# Designing a nanobody against endoribonuclease YbeY

The target is endoribonuclease YbeY from Leptolinea: MTLSCIRHIAKSSLSTTQTDGDVSIIFTNNTEIHNLNRDFRDVDAPTDVLSFPSDEVDPDSGVRYLGDIVISVEKAATQAKIAGKPLFDEISMLIVHGCLHLAGFDHSSDEQRDEMKKLQESILANLGIKNYSWPEEI

The starting nanobody, numbered sequentially along its chain, is: EVQLVESGGGQVETGGSLRLSCQASGSVSGVKLYAWFRQRPGKEREFVATIFVGSGSTTYGSSVKGRFTISRDNAKSTVYLQMNSLKPEDTAVYYCYAWLGGSSSWGQGTQVTVSS

Co-folded model of the target and the binder:
């Protein structure tokens, strides 16, 4: 997966939700994301994606920072293999999911979960990706 | 390995301000994220604020957003927590945290007490 692909997926997610701002995406492994998941979420296990929302505006540029997305490529690869799907599709789904969280979407209720799933599926369909998996986070 | 030493804790009245400092030493170039956590009496430890080294992006817990500011002085390897509009419920031991990817480092903590 190239940098231009990552930028395209993130931009599509943010523009579809009419959200303006920058995101940072960090790709890591199970060991590293495990430490974050344990320390920030009190879950002693690796996960596929973590989102760190921000609501800061760069005083020099006026650009809004939406936050950071941390993705375990190792976890994504395992999930993609089990599902019989390309790694590209799985990482794309995780980027979309993380971007929706940074845009203010949540899945703590059934209604919010359904709304977020439909939006995620719409964005992925526009990108030409058939991925209906829900991320393992939580 | 990274060593973290907090300072600046103490007693302050409701509505007051306090600035915590965290001096990082050792393999500081490997740190990817700094954070402050706190443990209130009888509660589990909770995150307060984060700052990513690469992006400079910051994140805050809902109970402190708008009142606390995390910042970094890269030249001094120091992380700060500016705490404004303090409330009695902010009384806690505050811990500095560093994530180096494969490992995490914690400071020993500094006590903040907010009196009525």
């Amino acid at each position: 997966m190239t940098l231009s692909c990552i930028r395209h997926i993130a931009k599509s997610s943010l523009s579809t939700t009419q959200t303006d701002g920058d995101v940072s995406i960090i790709f890591t492994n199970n060991t590293e994301i495990h430490n974050l998941n344990r320390d920030f979420r009190d879950v002693d296990a690796p996960t596929d994606v973590l989102s760190f929302p921000s609501d800061e505006v760069d005083p020099d540029s006026g650009v809004r920072y939406l936050g950071d997305i941390v993705i375990s490529v190792e976890k994504a690869a395992t999930q993609a293999k089990i599902a019989g799907k390309p790694l590209f599709d799985e990482i794309s789904m995780l980027i979309v999911h993380g971007c929706l969280h940074l845009a203010g979407f949540d899945h703590s209720s059934d209604e919010q979960r359904d709304e977020m799933k439909k939006l995620q599926e719409s964005i992925l369909a526009n990108l030409g990706i058939k991925n209906y998996s829900w991320p393992e986070e939580i | 390995e990274v060593q973290l030493v907090e300072s600046g804790g103490g007693q302050v009245e409701t509505g007051g301000s306090l600035r915590l400092s965290c001096q990082a030493s050792g393999s500081v170039s490997g740190v990817k994220l700094y954070a402050w956590f706190r443990q209130r009496p009888g509660k589990e430890r909770e995150f307060v604020a984060t700052i990513f080294v690469g992006s400079g992006s910051t994140t805050y817990g809902s109970s402190v957003k708008g009142r606390f500011t995390i910042s970094r002085d890269n030249a001094k390897s120091t992380v700060y927590l500016q705490m404004n509009s303090l409330k009695p419920e902010d009384t806690a031991v505050y811990y500095c945290y560093a994530w180096l990817g494969g490992s995490s480092s914690w400071g020993q903590g500094t006590q903040v007490t907010v009196s009525s």

All structures here are computed, and every effect on binding is a prediction that no experiment has checked.

## G56D

The G56D swap gives a large predicted loss against the starting design, our first reference. The binder's Gly56 lies in CDR2 and has no stable contact with the target, yet with aspartate there the complex cannot be modeled reliably.

Its neighbors in the loop, Ser55 and Ser57, both hydrogen-bond to the target's Asp68. A new negative charge may be unwelcome near that carboxylate, or the turn may need a backbone shape that glycine adopts easily. The reference is unchanged.

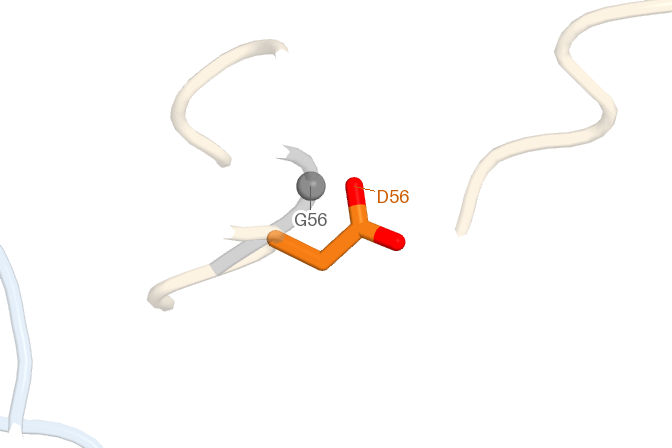
G56D has no target residue near enough to draw; close-ups show the old side chain in gray, the new one in orange and any target residues in blue. Here and below, any dashes link polar atoms that lie close in one sampled model; the discussion ignores those that don't recur across predictions.

## L100Q

Predicted affinity decreases sharply with L100Q. Neither leucine nor glutamine at this CDR3 position holds a steady contact with the target, and the changes appear elsewhere. The binder's Gly102 loses its backbone hydrogen bond to the target's Asn35, and framework Trp106 loses contact with the target's Asp39.

One inference is that the hydrophobic leucine helps hold CDR3 in shape, so a residue can matter without touching the target. Leu100 stays.

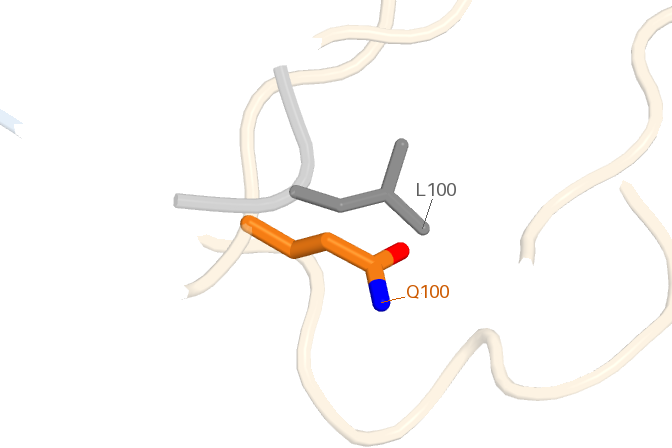
The L100Q site, with no target residue close enough to appear.

## Y97D

Y97D is expected to hurt binding badly. In the reference, Tyr97 of the binder's CDR3 hydrogen-bonds to the target's Asp39 and rests against both Asp39 and Phe40, which sit in a helix. The mutant has no dependable binding mode.

Aspartate removes the ring and the hydroxyl donor while bringing negative charge toward an acidic residue. Any of these could contribute, and the swap is dropped.

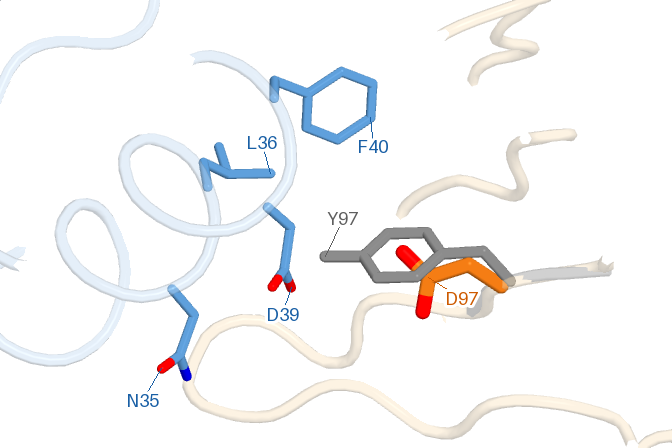
Y97D overlaid on the reference pose, with the target's Asn35, Leu36, Asp39 and Phe40.

## G101P

For G101P, the result is a predicted loss. Gly101 in the binder's CDR3 makes a backbone hydrogen bond to the target's Asn35. Proline instead leans against the target's Glu32, and the bonds to Asn35 from both this position and the binder's Gly102 disappear.

Proline has no backbone NH and restricts the chain's geometry, which probably disturbs how the loop meets the helix. The reference keeps glycine.

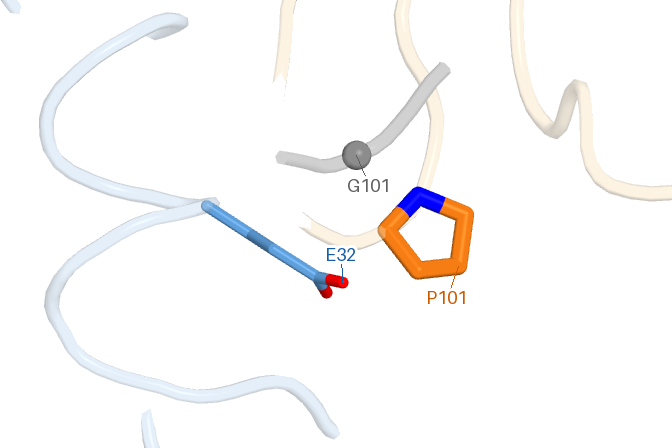
G101P beside the target's Glu32.

## L33V

A large predicted loss follows from L33V. The binder's Leu33, in CDR1, lies against the target's Phe40, as do its Phe37, Phe47, Thr50 and Tyr97. With valine, the nanobody's placement becomes uncertain.

Valine is also hydrophobic, but it is shorter and branches closer to the backbone. The cluster around the target's ring seems to need leucine's reach and shape, so leucine remains.

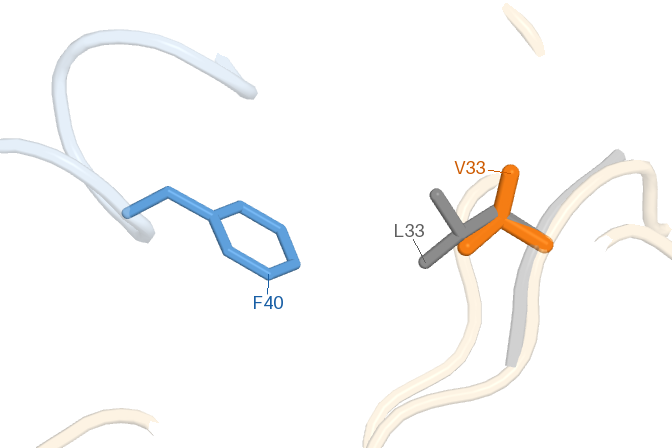
L33V superimposed on the reference pose, near the target's Phe40.

## F52R, T59F and G102L

Together, F52R, T59F and G102L decrease predicted affinity steeply, leaving no trustworthy model of the complex. In the reference, the binder's Phe52 in CDR2 covers the target's strand residues Ile26, Phe52, Asp68 and Val70. The binder's Thr59 touches the target's Pro53 and hydrogen-bonds to its backbone, while Gly102 in CDR3 bonds to the target's Asn35.

Arginine puts a charge on a mostly nonpolar patch, and the other swaps add bulk where small residues fit. This mutant cannot tell us which matters most, and none is kept.

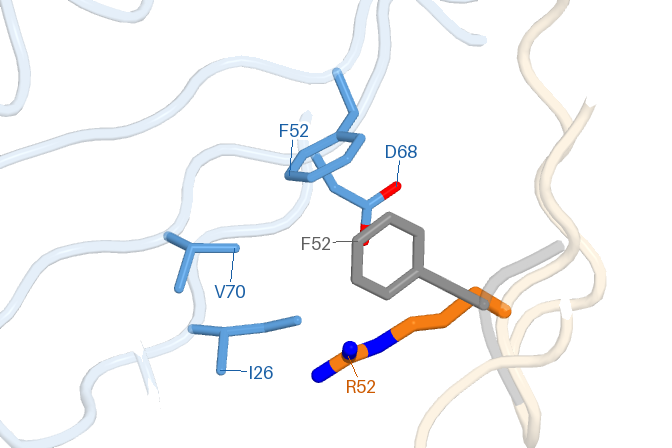
F52R placed on the reference pose, with the target's Ile26, Phe52, Asp68 and Val70.

## L33S, G101N and S104R

The combination of L33S, G101N and S104R is expected to hurt severely. The original binder residues all meet one helical stretch of the target: Leu33 touches Phe40, Gly101 bonds to Asn35, and Ser104 bonds to Asp39. The mutant cannot be positioned with confidence.

Arginine might seem a good partner for the target's Asp39, but Arg38 is right beside it. Serine also removes more of the binder's Leu33 side chain than valine did. The causes cannot be separated, and the reference stands.

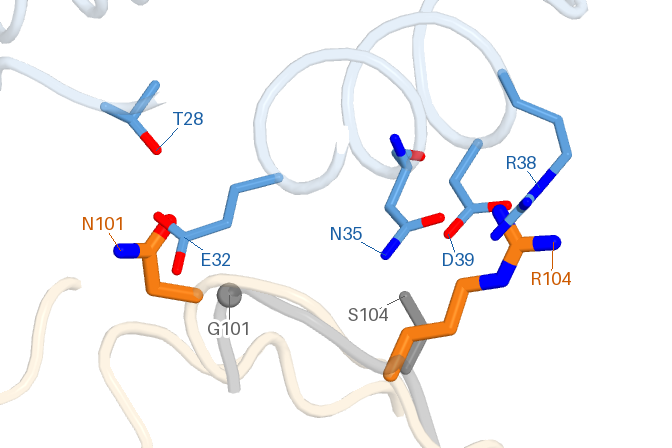
S104R and G101N overlaid on the reference pose, with target residues including Glu32, Asn35, Arg38 and Asp39.

## T58K, G101E and S103P

With T58K, G101E and S103P, predicted affinity increases. In the binder's CDR2, Lys58 keeps threonine's backbone hydrogen bond to the target's Ser54 but gives up the bond to Glu56. In CDR3, Glu101 lies against the target's Glu32 and makes its backbone bond there instead of to Asn35, despite the like charges. Pro103, like the serine before it, only grazes the target's Asn35, and the binder's Ser104 loses its bond to Asp39.

Lysine may suit the acidic target loop carrying Asp55 and Glu56, and proline may stiffen CDR3. Glutamate, unlike proline at position 101, keeps a backbone NH. No single swap can be credited, and all three enter the new reference.

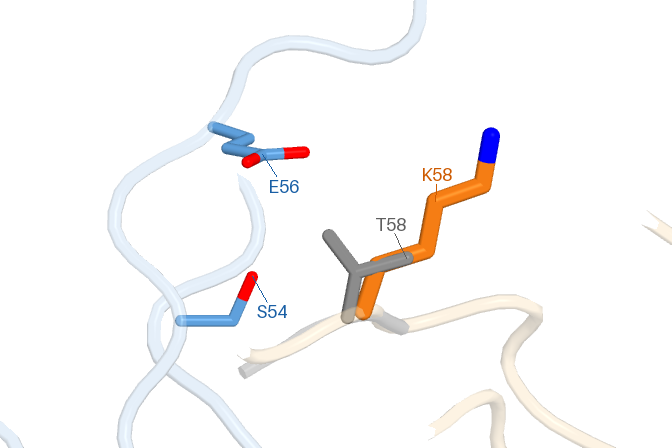
T58K next to the target's Ser54 and Glu56.

## W99Y

W99Y produces a large predicted loss. Trp99 in the binder's CDR3 spans the target's Thr28, Glu32, Leu36 and Val70, and hydrogen-bonds to the backbone of Glu32. No reliable complex emerges with tyrosine.

Although both are aromatic, tyrosine has a smaller ring and carries its donor in a different place. It probably cannot both fill this space between helix and strands and make the bond. Tryptophan is retained.

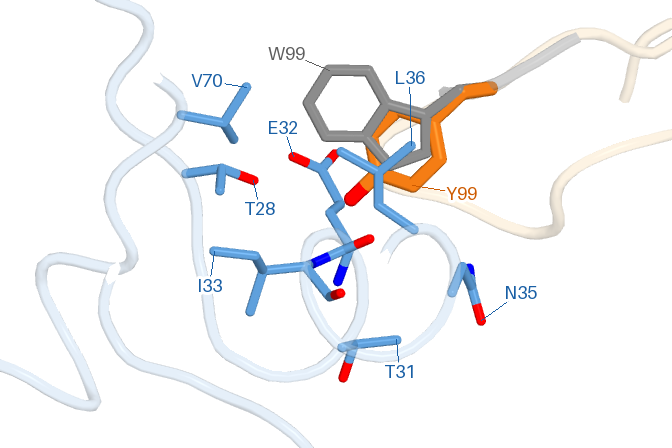
W99Y laid over the reference pose, among target residues including Thr28, Glu32, Leu36 and Val70.

## T59F

On its own, T59F is expected to hurt binding greatly. In the current reference, the binder's Thr59 sits against the target's Phe52. Phenylalanine could in principle stack there, but the mutant's binding mode is unresolved.

A broad, rigid ring may not fit at this edge of the target's strand. The swap could also have contributed to the earlier loss with F52R and G102L. We keep threonine.

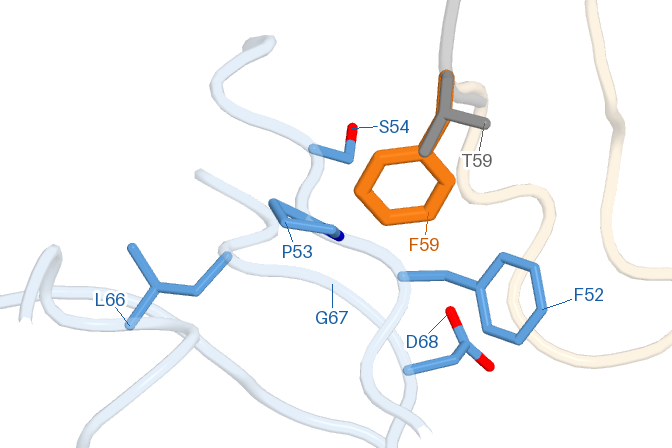
T59F superimposed on the reference pose, with target residues including Phe52, Pro53 and Ser54.

## K58L, Y97W and P103V

Predicted affinity falls a long way with K58L, Y97W and P103V, and the docking becomes uncertain. In the reference, the binder's Lys58 bonds through its backbone to the target's Ser54, Tyr97 engages the target's Asp39 and Phe40, and Pro103 skims the target's Asn35.

Tryptophan is bulkier than tyrosine and lacks its hydroxyl, making it a plausible culprit. However, leucine also removes a charge near the acidic loop, and valine relaxes proline's constraint. All three swaps are discarded.

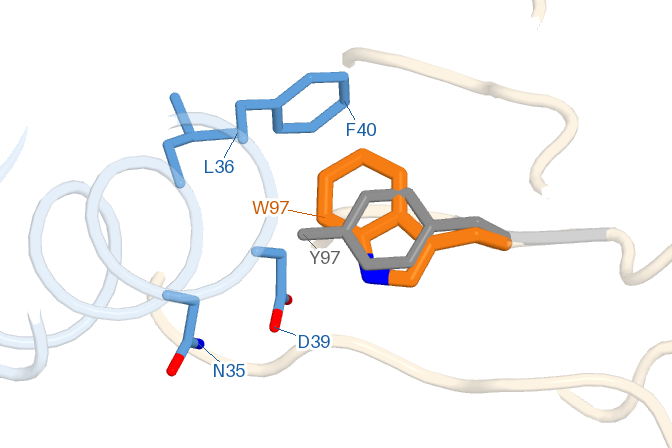
Y97W placed on the reference pose, with the target's Asn35, Leu36, Asp39 and Phe40.

## G54I

G54I brings a predicted gain. Neither glycine nor isoleucine at this CDR2 position makes a lasting contact with the target. Elsewhere, the binder's Ser104 recovers its hydrogen bond to the target's Asp39, while the binder's Ala35 loses a contact with Phe40.

These shifts do not clearly explain the gain. Isoleucine may narrow the range of shapes CDR2 can take, though that is conjecture. This mutant becomes the reference.

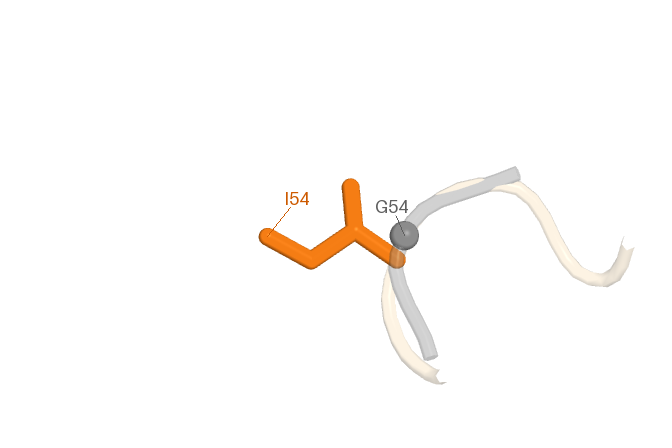
The G54I site, where no target residue lies within drawing range.

## F52L, T59V and S104R

Combining F52L, T59V and S104R gives a heavy predicted loss, with no credible placement on the target. Before the swaps, the binder's Phe52 covers the target's Ile26, Phe52, Asp68 and Val70. The binder's Thr59 touches the target's Phe52, Pro53 and Ser54, and its Ser104 bonds to Asp39.

Leucine offers less surface, valine lacks threonine's hydroxyl, and arginine is far longer than serine. Their separate effects are hidden here, and the reference does not change.

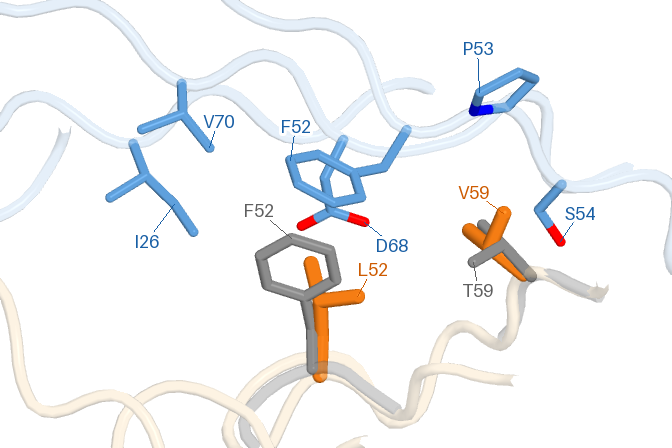
F52L and T59V overlaid on the reference pose, with the target's Ile26, Phe52, Pro53, Ser54, Asp68 and Val70.

## K32D, S55N and S57N

The mutant carrying K32D, S55N and S57N shows a large predicted loss. In the reference, Lys32 of the binder's CDR1 forms a salt bridge with the target's Glu32, and both CDR2 serines hydrogen-bond to the target's Asp68. The mutant's complex is too uncertain to read contacts from.

Reversing the lysine's charge would turn attraction into repulsion, and the longer asparagines may crowd the turn. Either could account for the result, and none of the swaps carries forward.

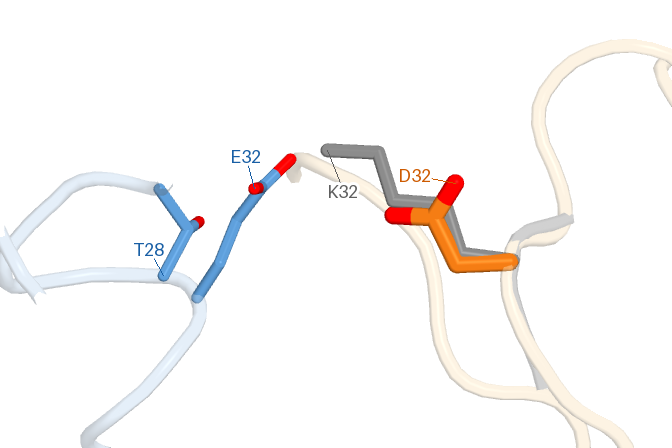
K32D superimposed on the reference pose, near the target's Thr28 and Glu32.

## Y97A

Y97A decreases predicted affinity drastically. Alanine can supply neither the hydrogen bond from the binder's Tyr97 to the target's Asp39 nor the ring that meets Asp39 and Phe40, and the modeling settles on no clear complex.

Alanine adds no charge, so repulsion is not needed to explain the earlier Y97D result. Losing the tyrosine itself appears to be enough, and it stays.

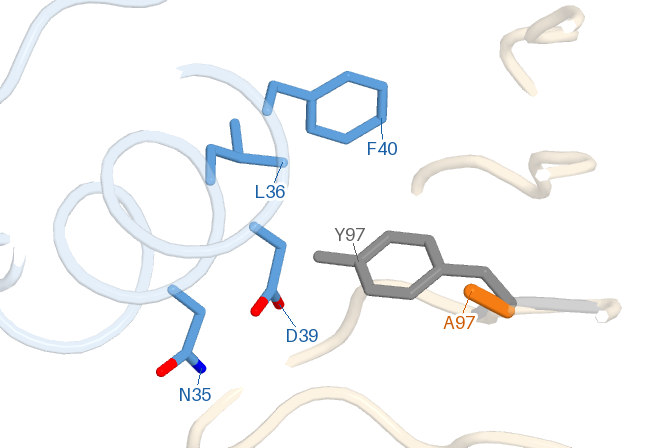
Y97A laid over the reference pose, with the target's Asn35, Leu36, Asp39 and Phe40.

## T59M

T59M leaves predicted affinity essentially unchanged. Methionine keeps the contacts of the binder's Thr59 with the target's Phe52 and Pro53 but not with Ser54. The binder's Ser104 also loses its bond to the target's Asp39.

The position evidently can do without a hydroxyl, and a flexible chain may fit where phenylalanine's ring does not. With no advantage to methionine, the reference keeps threonine.

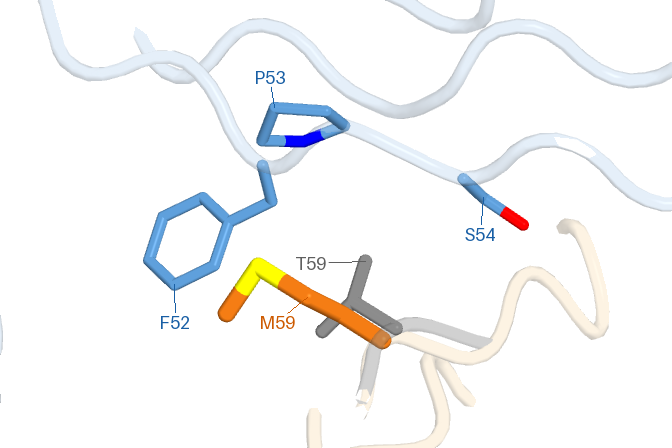
T59M beside the target's Phe52, Pro53 and Ser54.

## S57G

S57G is expected to help. The binder's Ser57 hydrogen-bonds to the target's Asp68, whereas glycine only brushes Tyr65 and Asp68. Meanwhile, the binder's Ser55 gains a hydrogen bond to the target's Tyr65, and its Ala35 regains contact with Phe40.

Glycine's small size and backbone freedom may let CDR2 settle more comfortably, outweighing the lost bond. The swap joins the reference.

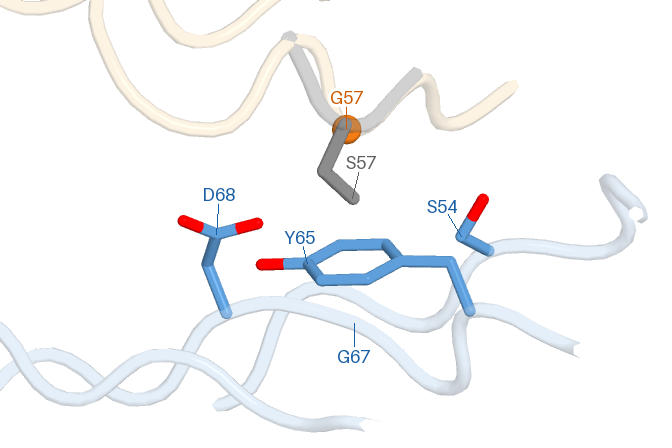
S57G with the target's Ser54, Tyr65, Gly67 and Asp68.

## F52L

Taken alone, F52L causes a large predicted loss. Leucine at this binder position still reaches the target's Ile26 and Asp68 but no longer its Phe52 or Val70. The binder's Leu33 and Ala35 also lose the target's Phe40, and its Ser55 loses the bond to Tyr65.

New contacts from the binder's Thr59, Tyr60 and Trp99, to the target's Ser54, Glu56 and Ile26 respectively, do not compensate. The aromatic ring seems to seat the wider interface, so phenylalanine stays.

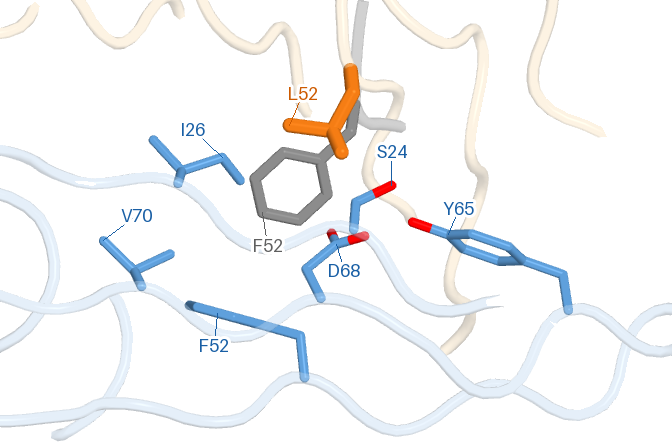
F52L among target residues including Ile26, Phe52, Asp68 and Val70.

## The final design and what the target favors

The best design carries G54I, S57G, T58K, G101E and S103P. It has a confidently modeled interface and a large predicted gain over the start.

Its sequence is: EVQLVESGGGQVETGGSLRLSCQASGSVSGVKLYAWFRQRPGKEREFVATIFVISGGKTYGSSVKGRFTISRDNAKSTVYLQMNSLKPEDTAVYYCYAWLEGPSSWGQGTQVTVSS

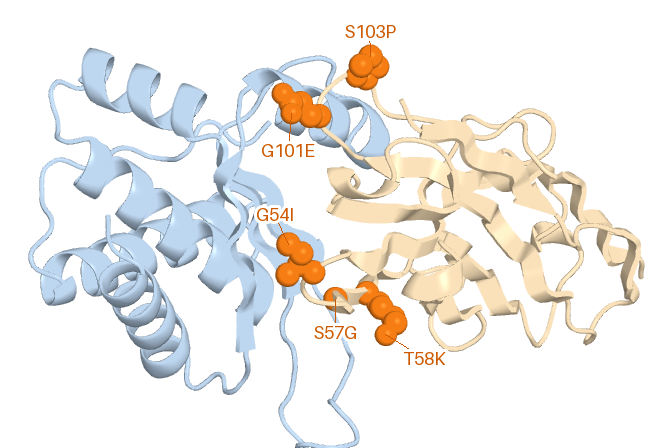
The final complex, with the target in pale blue, the binder in pale orange and the side chains that differ from the start as orange spheres.

The predictions favor a close hydrophobic fit around the target's Phe40, supplied by the binder's Leu33, Ala35, Phe37, Phe47, Thr50 and Tyr97. They also favor particular aromatics on the binder: Tyr97 to bond with the target's Asp39, Trp99 to reach Glu32, Leu36 and Val70, and Phe52 to cover the strand patch around Ile26. Even conservative swaps at binder positions 33, 52 and 99 bring large predicted losses.

Around this core, the favored design meets the target's acidic residues with positive charges and hydrogen-bond donors. The binder's Lys32 pairs with the target's Glu32, and its framework Lys65 with Asp55. Its Ser55 bonds to the target's Tyr65 and Asp68, and its Ser104 to Asp39. Backbone bonds from the binder's Lys58, Glu101 and Gly102 reach the target's Ser54, Glu32 and Asn35 respectively, with Glu101 showing that a like charge can be tolerated.

In the binder's loops, the predictions favor isoleucine at 54, glycine at 56 and 57, and leucine at 100, perhaps for their effects on loop shape. Position 59 accepts threonine or methionine. They argue against shrinking the core side chains, and against aspartate at 56, phenylalanine at 59, glutamine at 100 and proline at 101.